# Minibinder design review: a Lysobacter antitoxin domain protein

The target is an antitoxin Xre/MbcA/ParS-like toxin-binding domain-containing protein from Lysobacter.

Target sequence: MGSLTPSFQLHDVQSGDARFSSGALTLDTLRAVRNLKFAPEDLQRVLATDRDTVQRVLHHEQEVRPDSDMGAHALRLVRLNRALGDVFGAQHRVQEWLSTWHPELDGRPGDLIHTAVGLQRVLAHIESHAKDFAW

Starting binder: SWKEYYANLTAEEREEVIRELKEIYKSLYAILEYLKPIEKELDKRPDDEEARELAEIVNALLDKVEDMAKEVVEILEFLEAQQ

A model of the two together, with the target as the first chain:
């Protein structure tokens, strides 16, 4: 059980529709988990799935499919990680921002992103202000 | 243009390329699994300037390897969809 045995598995994409890759979404999801320091319990809440599924995803035993309910939640998490990286450039700056109280959000973003609703609030905030940080 | 190149492979060439790309992916994955615990351990020392600087380097390496892994996966999925 605790082994880090990778399981490479390609997801069958609909004929002519190469919009999203299950493999790429899974890799982006795990990058976001690492960058944003999600505990498995927090990831379970954000992906709206059960503990066993989260463990399989974290151990590369199950892919996150874009055309699933879990995949829709994962896409928002991936968008958040990308938006934070684009805005702040370095992970230590992202972490500083996440740990700071922000009156406009009425909280610390790092606390808020561990629920699906809070994550969406923070994502909307970052995306609506992205041009203000770009220059 | 990489799609044009890979779309024109014979069935035998496609099978061989798929095998080679899967081996490349396994190597990239092994690198990721090697580096992730190192970054996690360094993150436990936020007040240590040297640890913080090294963690940023490891994070940048992880990002590059993850980008390469995504490119490999996208090519593999394109090739698999042509079968």
């Amino acid at each position: 059980m605790g082994s880090l045995t990778p399981s490479f598995q390609l997801h069958d994409v609909q004929s002519g529709d190469a919009r999203f890759s299950s493999g790429a979404l899974t890799l982006d999801t795990l990058r976001a988990v690492r960058n944003l320091k999600f505990a498995p319990e927090d990831l379970q809440r954000v992906l709206a799935t059960d503990r066993d599924t989260v463990q399989r995803v974290l151990h590369h035993e199950q892919e996150v499919r874009p055309d699933s309910d879990m995949g829709a939640h994962a896409l928002r998490l991936v968008r958040l990680n990308r938006a934070l990286g684009d805005v702040f450039g370095a992970q230590h700056r992202v972490q500083e921002w996440l740990s700071t109280w922000h009156p406009e959000l009425d909280g610390r973003p790092g606390d808020l992103i561990h629920t699906a609703v809070g994550l969406q609030r923070v994502l909307a905030h970052i995306e609506s202000h992205a041009k203000d940080f770009a220059w | 243009s990489w799609k044009e190149y890979y779309a024109n492979l014979t069935a035998e060439e496609r099978e061989e390329v798929i095998r080679e790309l899967k081996e490349i992916y396994k190597s990239l994955y092994a690198i990721l699994e090697y580096l992730k615990p190192i970054e996690k351990e360094l993150d436990k020392r936020p007040d240590d300037e040297e640890a913080r600087e090294l963690a940023e380097i490891v994070n940048a390496l992880l990002d590059k390897v993850e980008d390469m892994a995504k490119e490999v996966v996208e090519i593999l999925e394109f090739l698999e969809a042509q079968q």

All structures and binding outcomes here are computed predictions, not measurements.

## Step 1: L62W

Let's talk about L62W. It is predicted to hurt binding. Leucine 62, on the binder's third helix, rests against target R34. Tryptophan does too, but the binder repositions: its N59 switches its hydrogen bond from target N35 to R34, and its Y25 bonds to target H60. The ring may be too bulky here. The starting binder remains the working design.

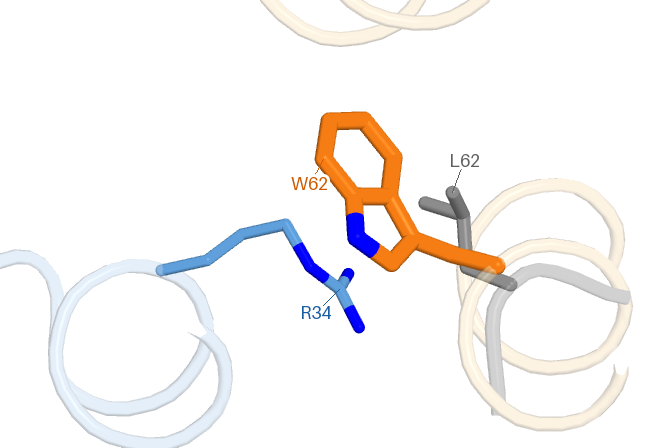
L62W beside target R34, with the old side chain gray, the new one orange and target residues blue. Each close-up shows one of several predicted models, with close polar atoms joined by dashes; some don't hold up in repeat predictions, and the text doesn't count them.

## Step 2: L62E

With L62E, the binder's predicted hold loosens. Glutamate keeps the contact with target R34 and adds a salt bridge, but the binder moves and its E39 loses its own bridge to that arginine. The new acid seems only to replace an existing partner, at the cost of a hydrophobic side chain. Leucine stays.

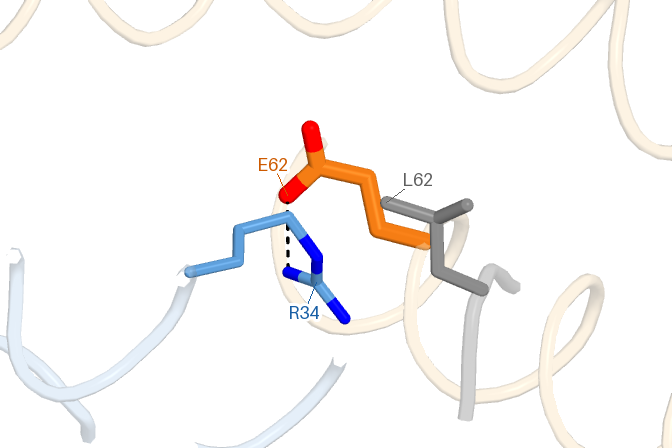
L62E beside target R34.

## Step 3: D63K+E77R

D63K+E77R, placed in the working design, shifts predicted binding sharply for the worse. Binder D63 forms a salt bridge with target R34, while binder E77 hydrogen-bonds to target S21 and the G23 backbone. Reversing both charges leaves no reliable model of the complex. Lysine could repel R34, but this step cannot apportion blame, and both mutations are dropped.

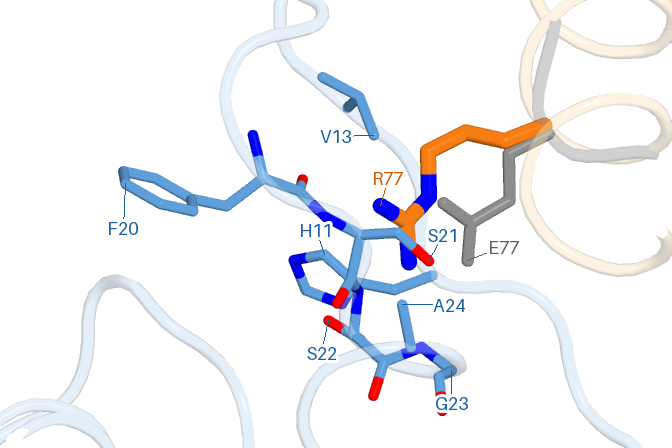
E77R laid onto the earlier design's pose, near target S21, S22 and G23.

## Step 4: E77D

Let's talk about E77D. It weakens modelled binding. Aspartate still bonds to target S21, but the binder shifts and the hydrogen bond to the target's G23 backbone disappears. The charge is unchanged, so glutamate's extra reach probably matters. E77 stays.

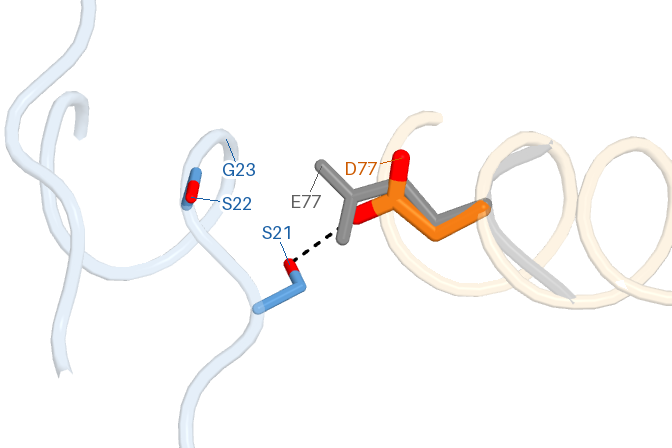
E77D near target S21, S22 and G23, with the old binder laid onto the new pose.

## Step 5: E33P

With E33P, the predicted grip slackens. Glutamate 33, on the binder's second helix, only grazes target H60, whereas proline sits against it. Despite some new contacts, the repositioned binder loses its E39 bridge to target R34, its N59 bond to N35 and its V73 contact with G23. Proline may distort the helix, and it is not kept.

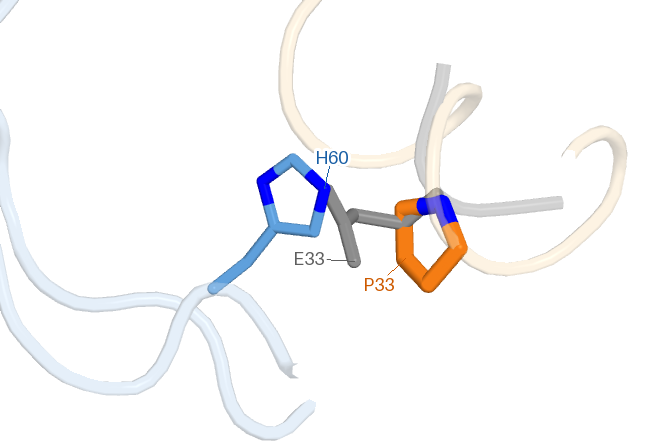
E33P beside target H60, with the old binder laid onto the new pose.

## Step 6: Y5R+L21F

Y5R+L21F, placed in the working design, shifts predicted binding favorably. Neither original residue, on the binder's first and second helices respectively, contacts the target steadily. Arginine 5 now brushes target S7, and phenylalanine 21 has no lasting partner. The binder resettles with its R52 against target H92, so the benefit may be indirect, and neither mutation can be credited alone. Both enter the working design.

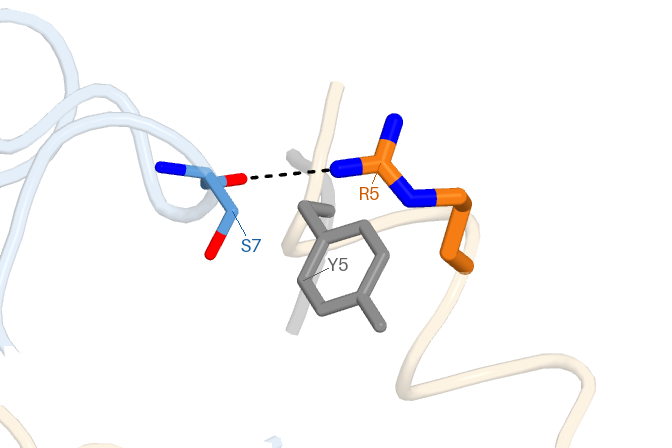
Y5R near target S7, with the old binder laid onto the new pose.

## Step 7: R52E+L62V

Let's talk about R52E+L62V. It badly hurts predicted binding. In the working design, binder R52 lies against target H92 and binder L62 against target R34. With a reversed charge at one site and a shorter, branched side chain at the other, the model finds no convincing arrangement. Either mutation could be responsible, and neither is kept.

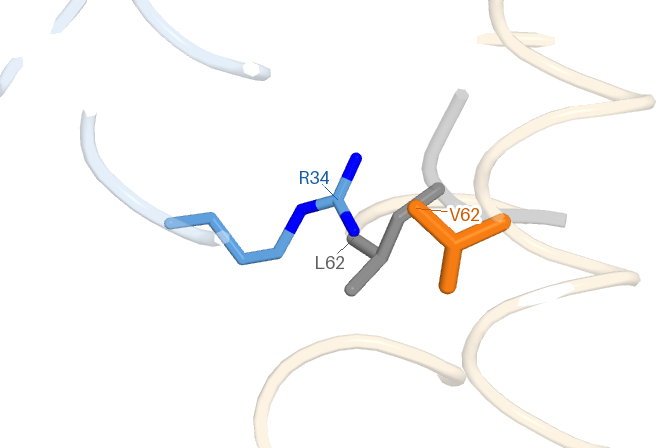
L62V beside target R34.

## Step 8: F21D

With F21D, the predicted hold is about the same. Neither phenylalanine nor aspartate makes a stable target contact here, although the binder's placement changes. Tolerance of such different chemistry suggests that the ring contributes little directly. The working design keeps F21.

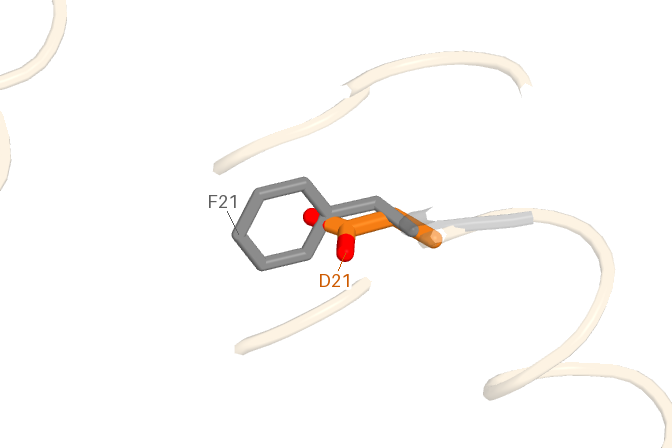
F21D, with the old binder laid onto the new pose and no target residue close enough to draw.

## Step 9: V73I

V73I, placed in the working design, shifts modelled binding unfavorably. Both side chains meet target G23, where the lack of a side chain lets the binder's third helix approach closely. With isoleucine, binder D63 gains a bridge to target R34, but binder E77 loses the G23 backbone and R52 leaves target H92. The extra carbon may nudge the helix out of place, so valine stays.

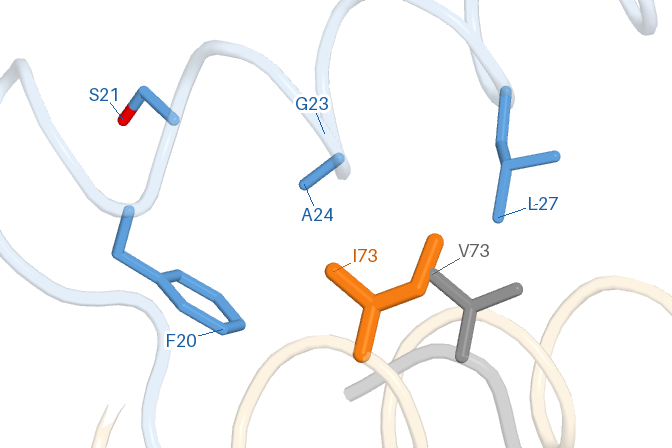
V73I near target G23, A24 and L27.

## Step 10: E56D

Let's talk about E56D. It is predicted to help binding. Glutamate 56, on the third helix, touches target H92 and hydrogen-bonds to it. Aspartate does the same and also bonds to the H92 backbone. As the binder adjusts, its N59 settles against target Q91, K36 against R34 and V73 against L27. The shorter acid plausibly allows a closer fit, and D56 is carried forward.

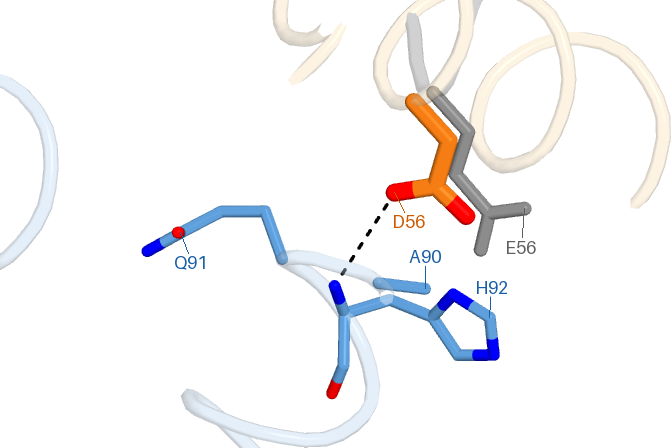
E56D near target A90, Q91 and H92.

## Step 11: D63N

With D63N, the predicted hold tightens. In the working design, binder D63 forms a salt bridge with target R31, while neutral asparagine only skims R31, R34 and N35. The contacts do not explain the gain. One possibility is that binder E66 and D67 already supply enough negative charge here. N63 joins the working design.

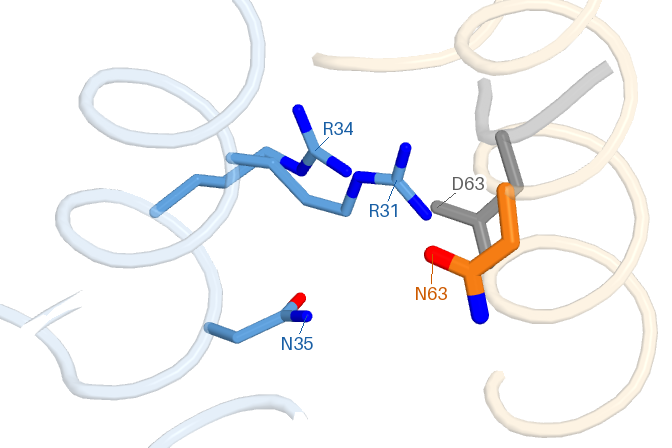
D63N near target R31, R34 and N35.

## Step 12: S1A

S1A, placed in the working design, leaves predicted binding roughly where it was. Neither residue at the binder's N-terminus engages the target consistently. The binder moves and its Y29 leaves target H60, at little apparent cost. Serine stays.

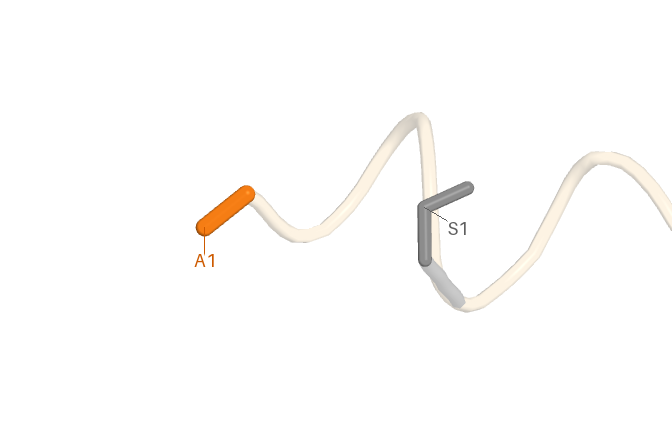
S1A, with the old binder laid onto the new pose and no target residue close enough to draw.

## Step 13: A69K

Let's talk about A69K. It greatly weakens predicted binding. Alanine 69, on the third helix, lightly touches target L27. Lysine presses against that leucine, the binder shifts, and its Y29 comes off target H60. A long, charged side chain probably fits poorly against this nonpolar spot, so alanine stays.

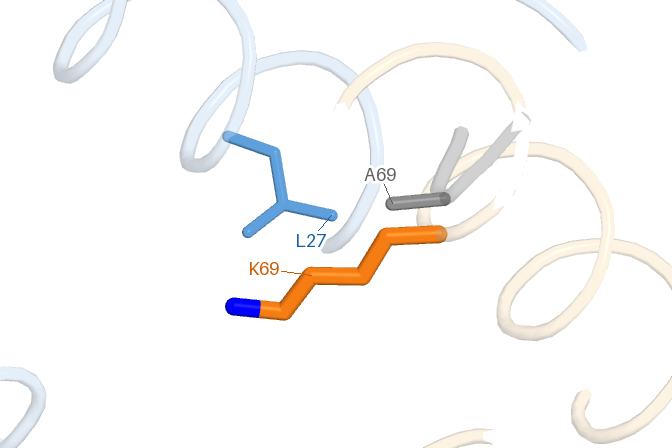
A69K beside target L27.

## Step 14: E74D

With E74D, the modelled hold loosens. Binder E74 reaches a target loop, hydrogen-bonding to the backbone of G16 and D17 while lying against G16, S21 and A24. Aspartate loses those bonds and makes only glancing contact with S21 and A24. It seems too short to reach the loop from the third helix. E74 stays.

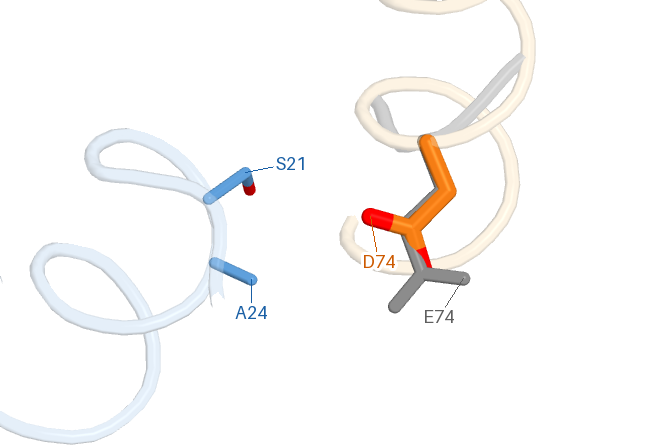
E74D near target S21 and A24, with the old binder laid onto the new pose.

## Step 15: L62Y

L62Y, placed in the working design, shifts predicted binding strongly for the worse. Tyrosine keeps leucine's contact with target R34, and the displaced binder even gains hydrogen bonds from its N63 to target R31 and R34. The contacts alone do not account for so large a loss, though, as with tryptophan, a ring may fit less well than leucine. The mutation is dropped.

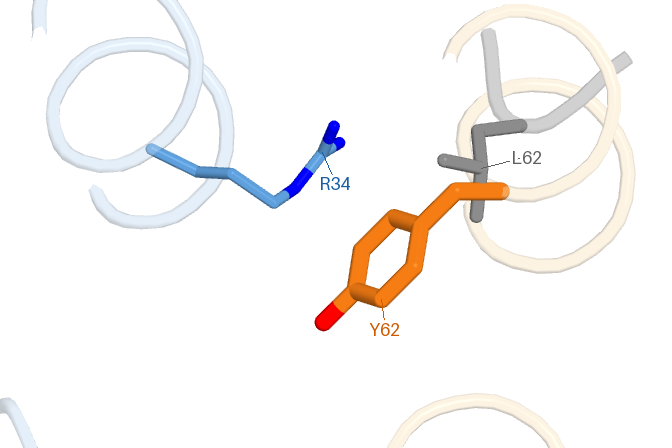
L62Y beside target R34.

## Step 16: L62P

Let's talk about L62P. It severely hurts predicted binding. The leucine that lies against target R34 is gone, and no dependable bound arrangement emerges. Proline cannot donate a backbone hydrogen bond and probably disrupts the helix that carries most of the interface. Leucine stays.

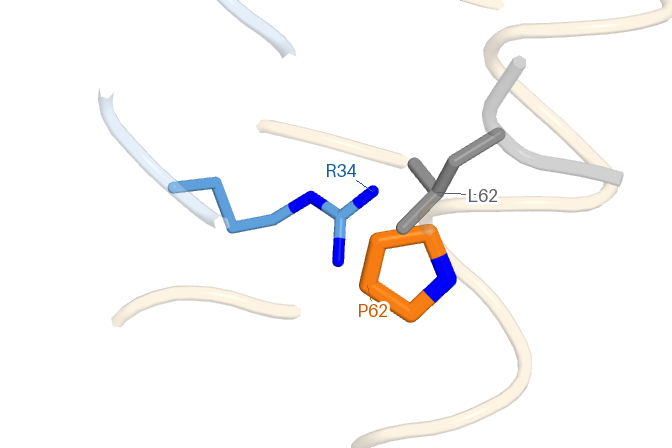
L62P beside target R34.

## Step 17: E77R

With E77R, the predicted hold loosens greatly. Binder E77 bonds to target S21 and the G23 backbone despite lying near the target's acidic E63. Arginine might have paired with that acid, but it finds no steady partner. Binder E74 also leaves target A24, and Y29 leaves H60. The site appears to need a hydrogen-bond acceptor of glutamate's length, so E77 stays.

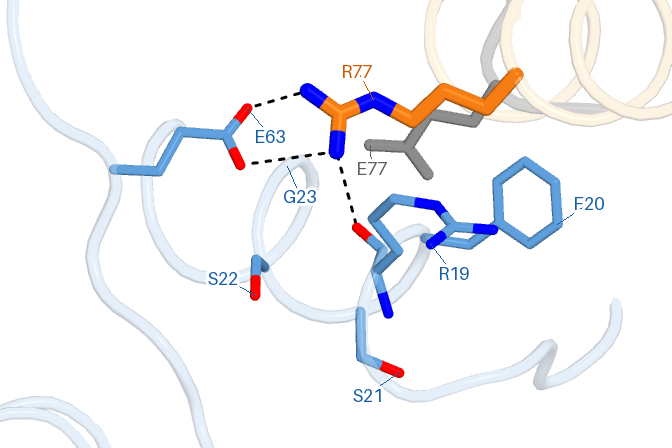
E77R near target S21, G23 and E63.

## Step 18: W2F

W2F, placed in the working design, leaves predicted binding about level. Tryptophan 2, on the binder's first helix, rests on target P6 and L10, and phenylalanine keeps those contacts. Either ring seems adequate for this hydrophobic patch. The working design retains W2.

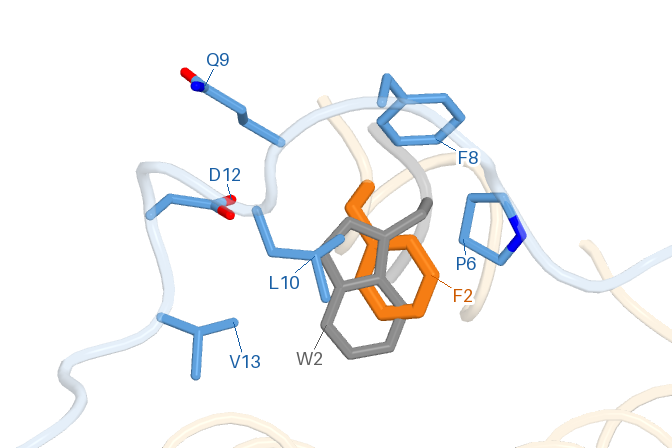
W2F near target P6 and L10.

## The final design

The best design overall carries Y5R+L21F+E56D+D63N. Its predicted binding is far better than the starting binder's, and its interface is modelled with confidence.

Final binder: SWKERYANLTAEEREEVIREFKEIYKSLYAILEYLKPIEKELDKRPDDEEARELADIVNALLNKVEDMAKEVVEILEFLEAQQ

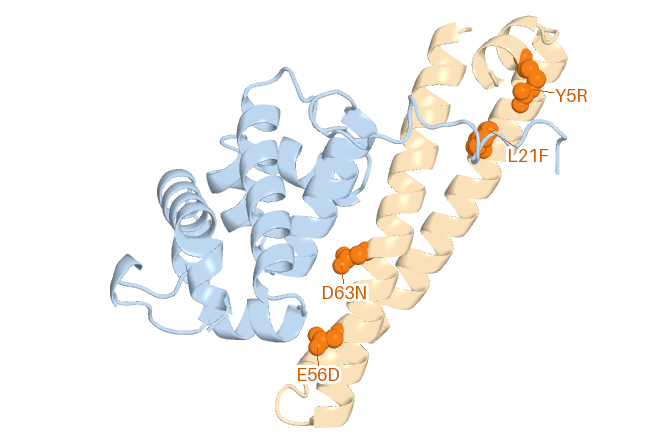
The final complex, with the target pale blue, the binder pale orange and the side chains that differ from the start as orange spheres.

## What this target wants

The predictions favor a binder whose third helix carries the interface, with acids facing the target's basic residues. In the final model, binder E66 pairs with target R31 and R34, and D67 with R31, joined from the second helix by E39 with R34 and D43 with K37. Binder K70 pairs with target D28. These positions were not varied, so their importance is inferred from contacts. More acid is not always better: binder position 63 prefers asparagine to aspartate, and leucine at 62 outperforms glutamate.

Where the binder accepts hydrogen bonds, the predictions favor specific lengths: short aspartate at 56 for target H92, and longer glutamate at 74 for the G16–D17 backbone and at 77 for S21 and G23. They also favor compact nonpolar residues at binder 69 and 73, with alanine facing target L27 and valine facing G23. At the edge, either tryptophan or phenylalanine at binder position 2 covers target P6 and L10. Binder V17 and F21 touch target L4 and P6 in the final model, although position 21 tolerated aspartate earlier.

The predictions argue against aromatic rings at binder position 62, proline at 33 or 62, lysine at 69, isoleucine at 73, shortening the acids at 74 or 77, and reversing the charge at 77. A new local contact is not enough when it disturbs how the rest of the binder sits.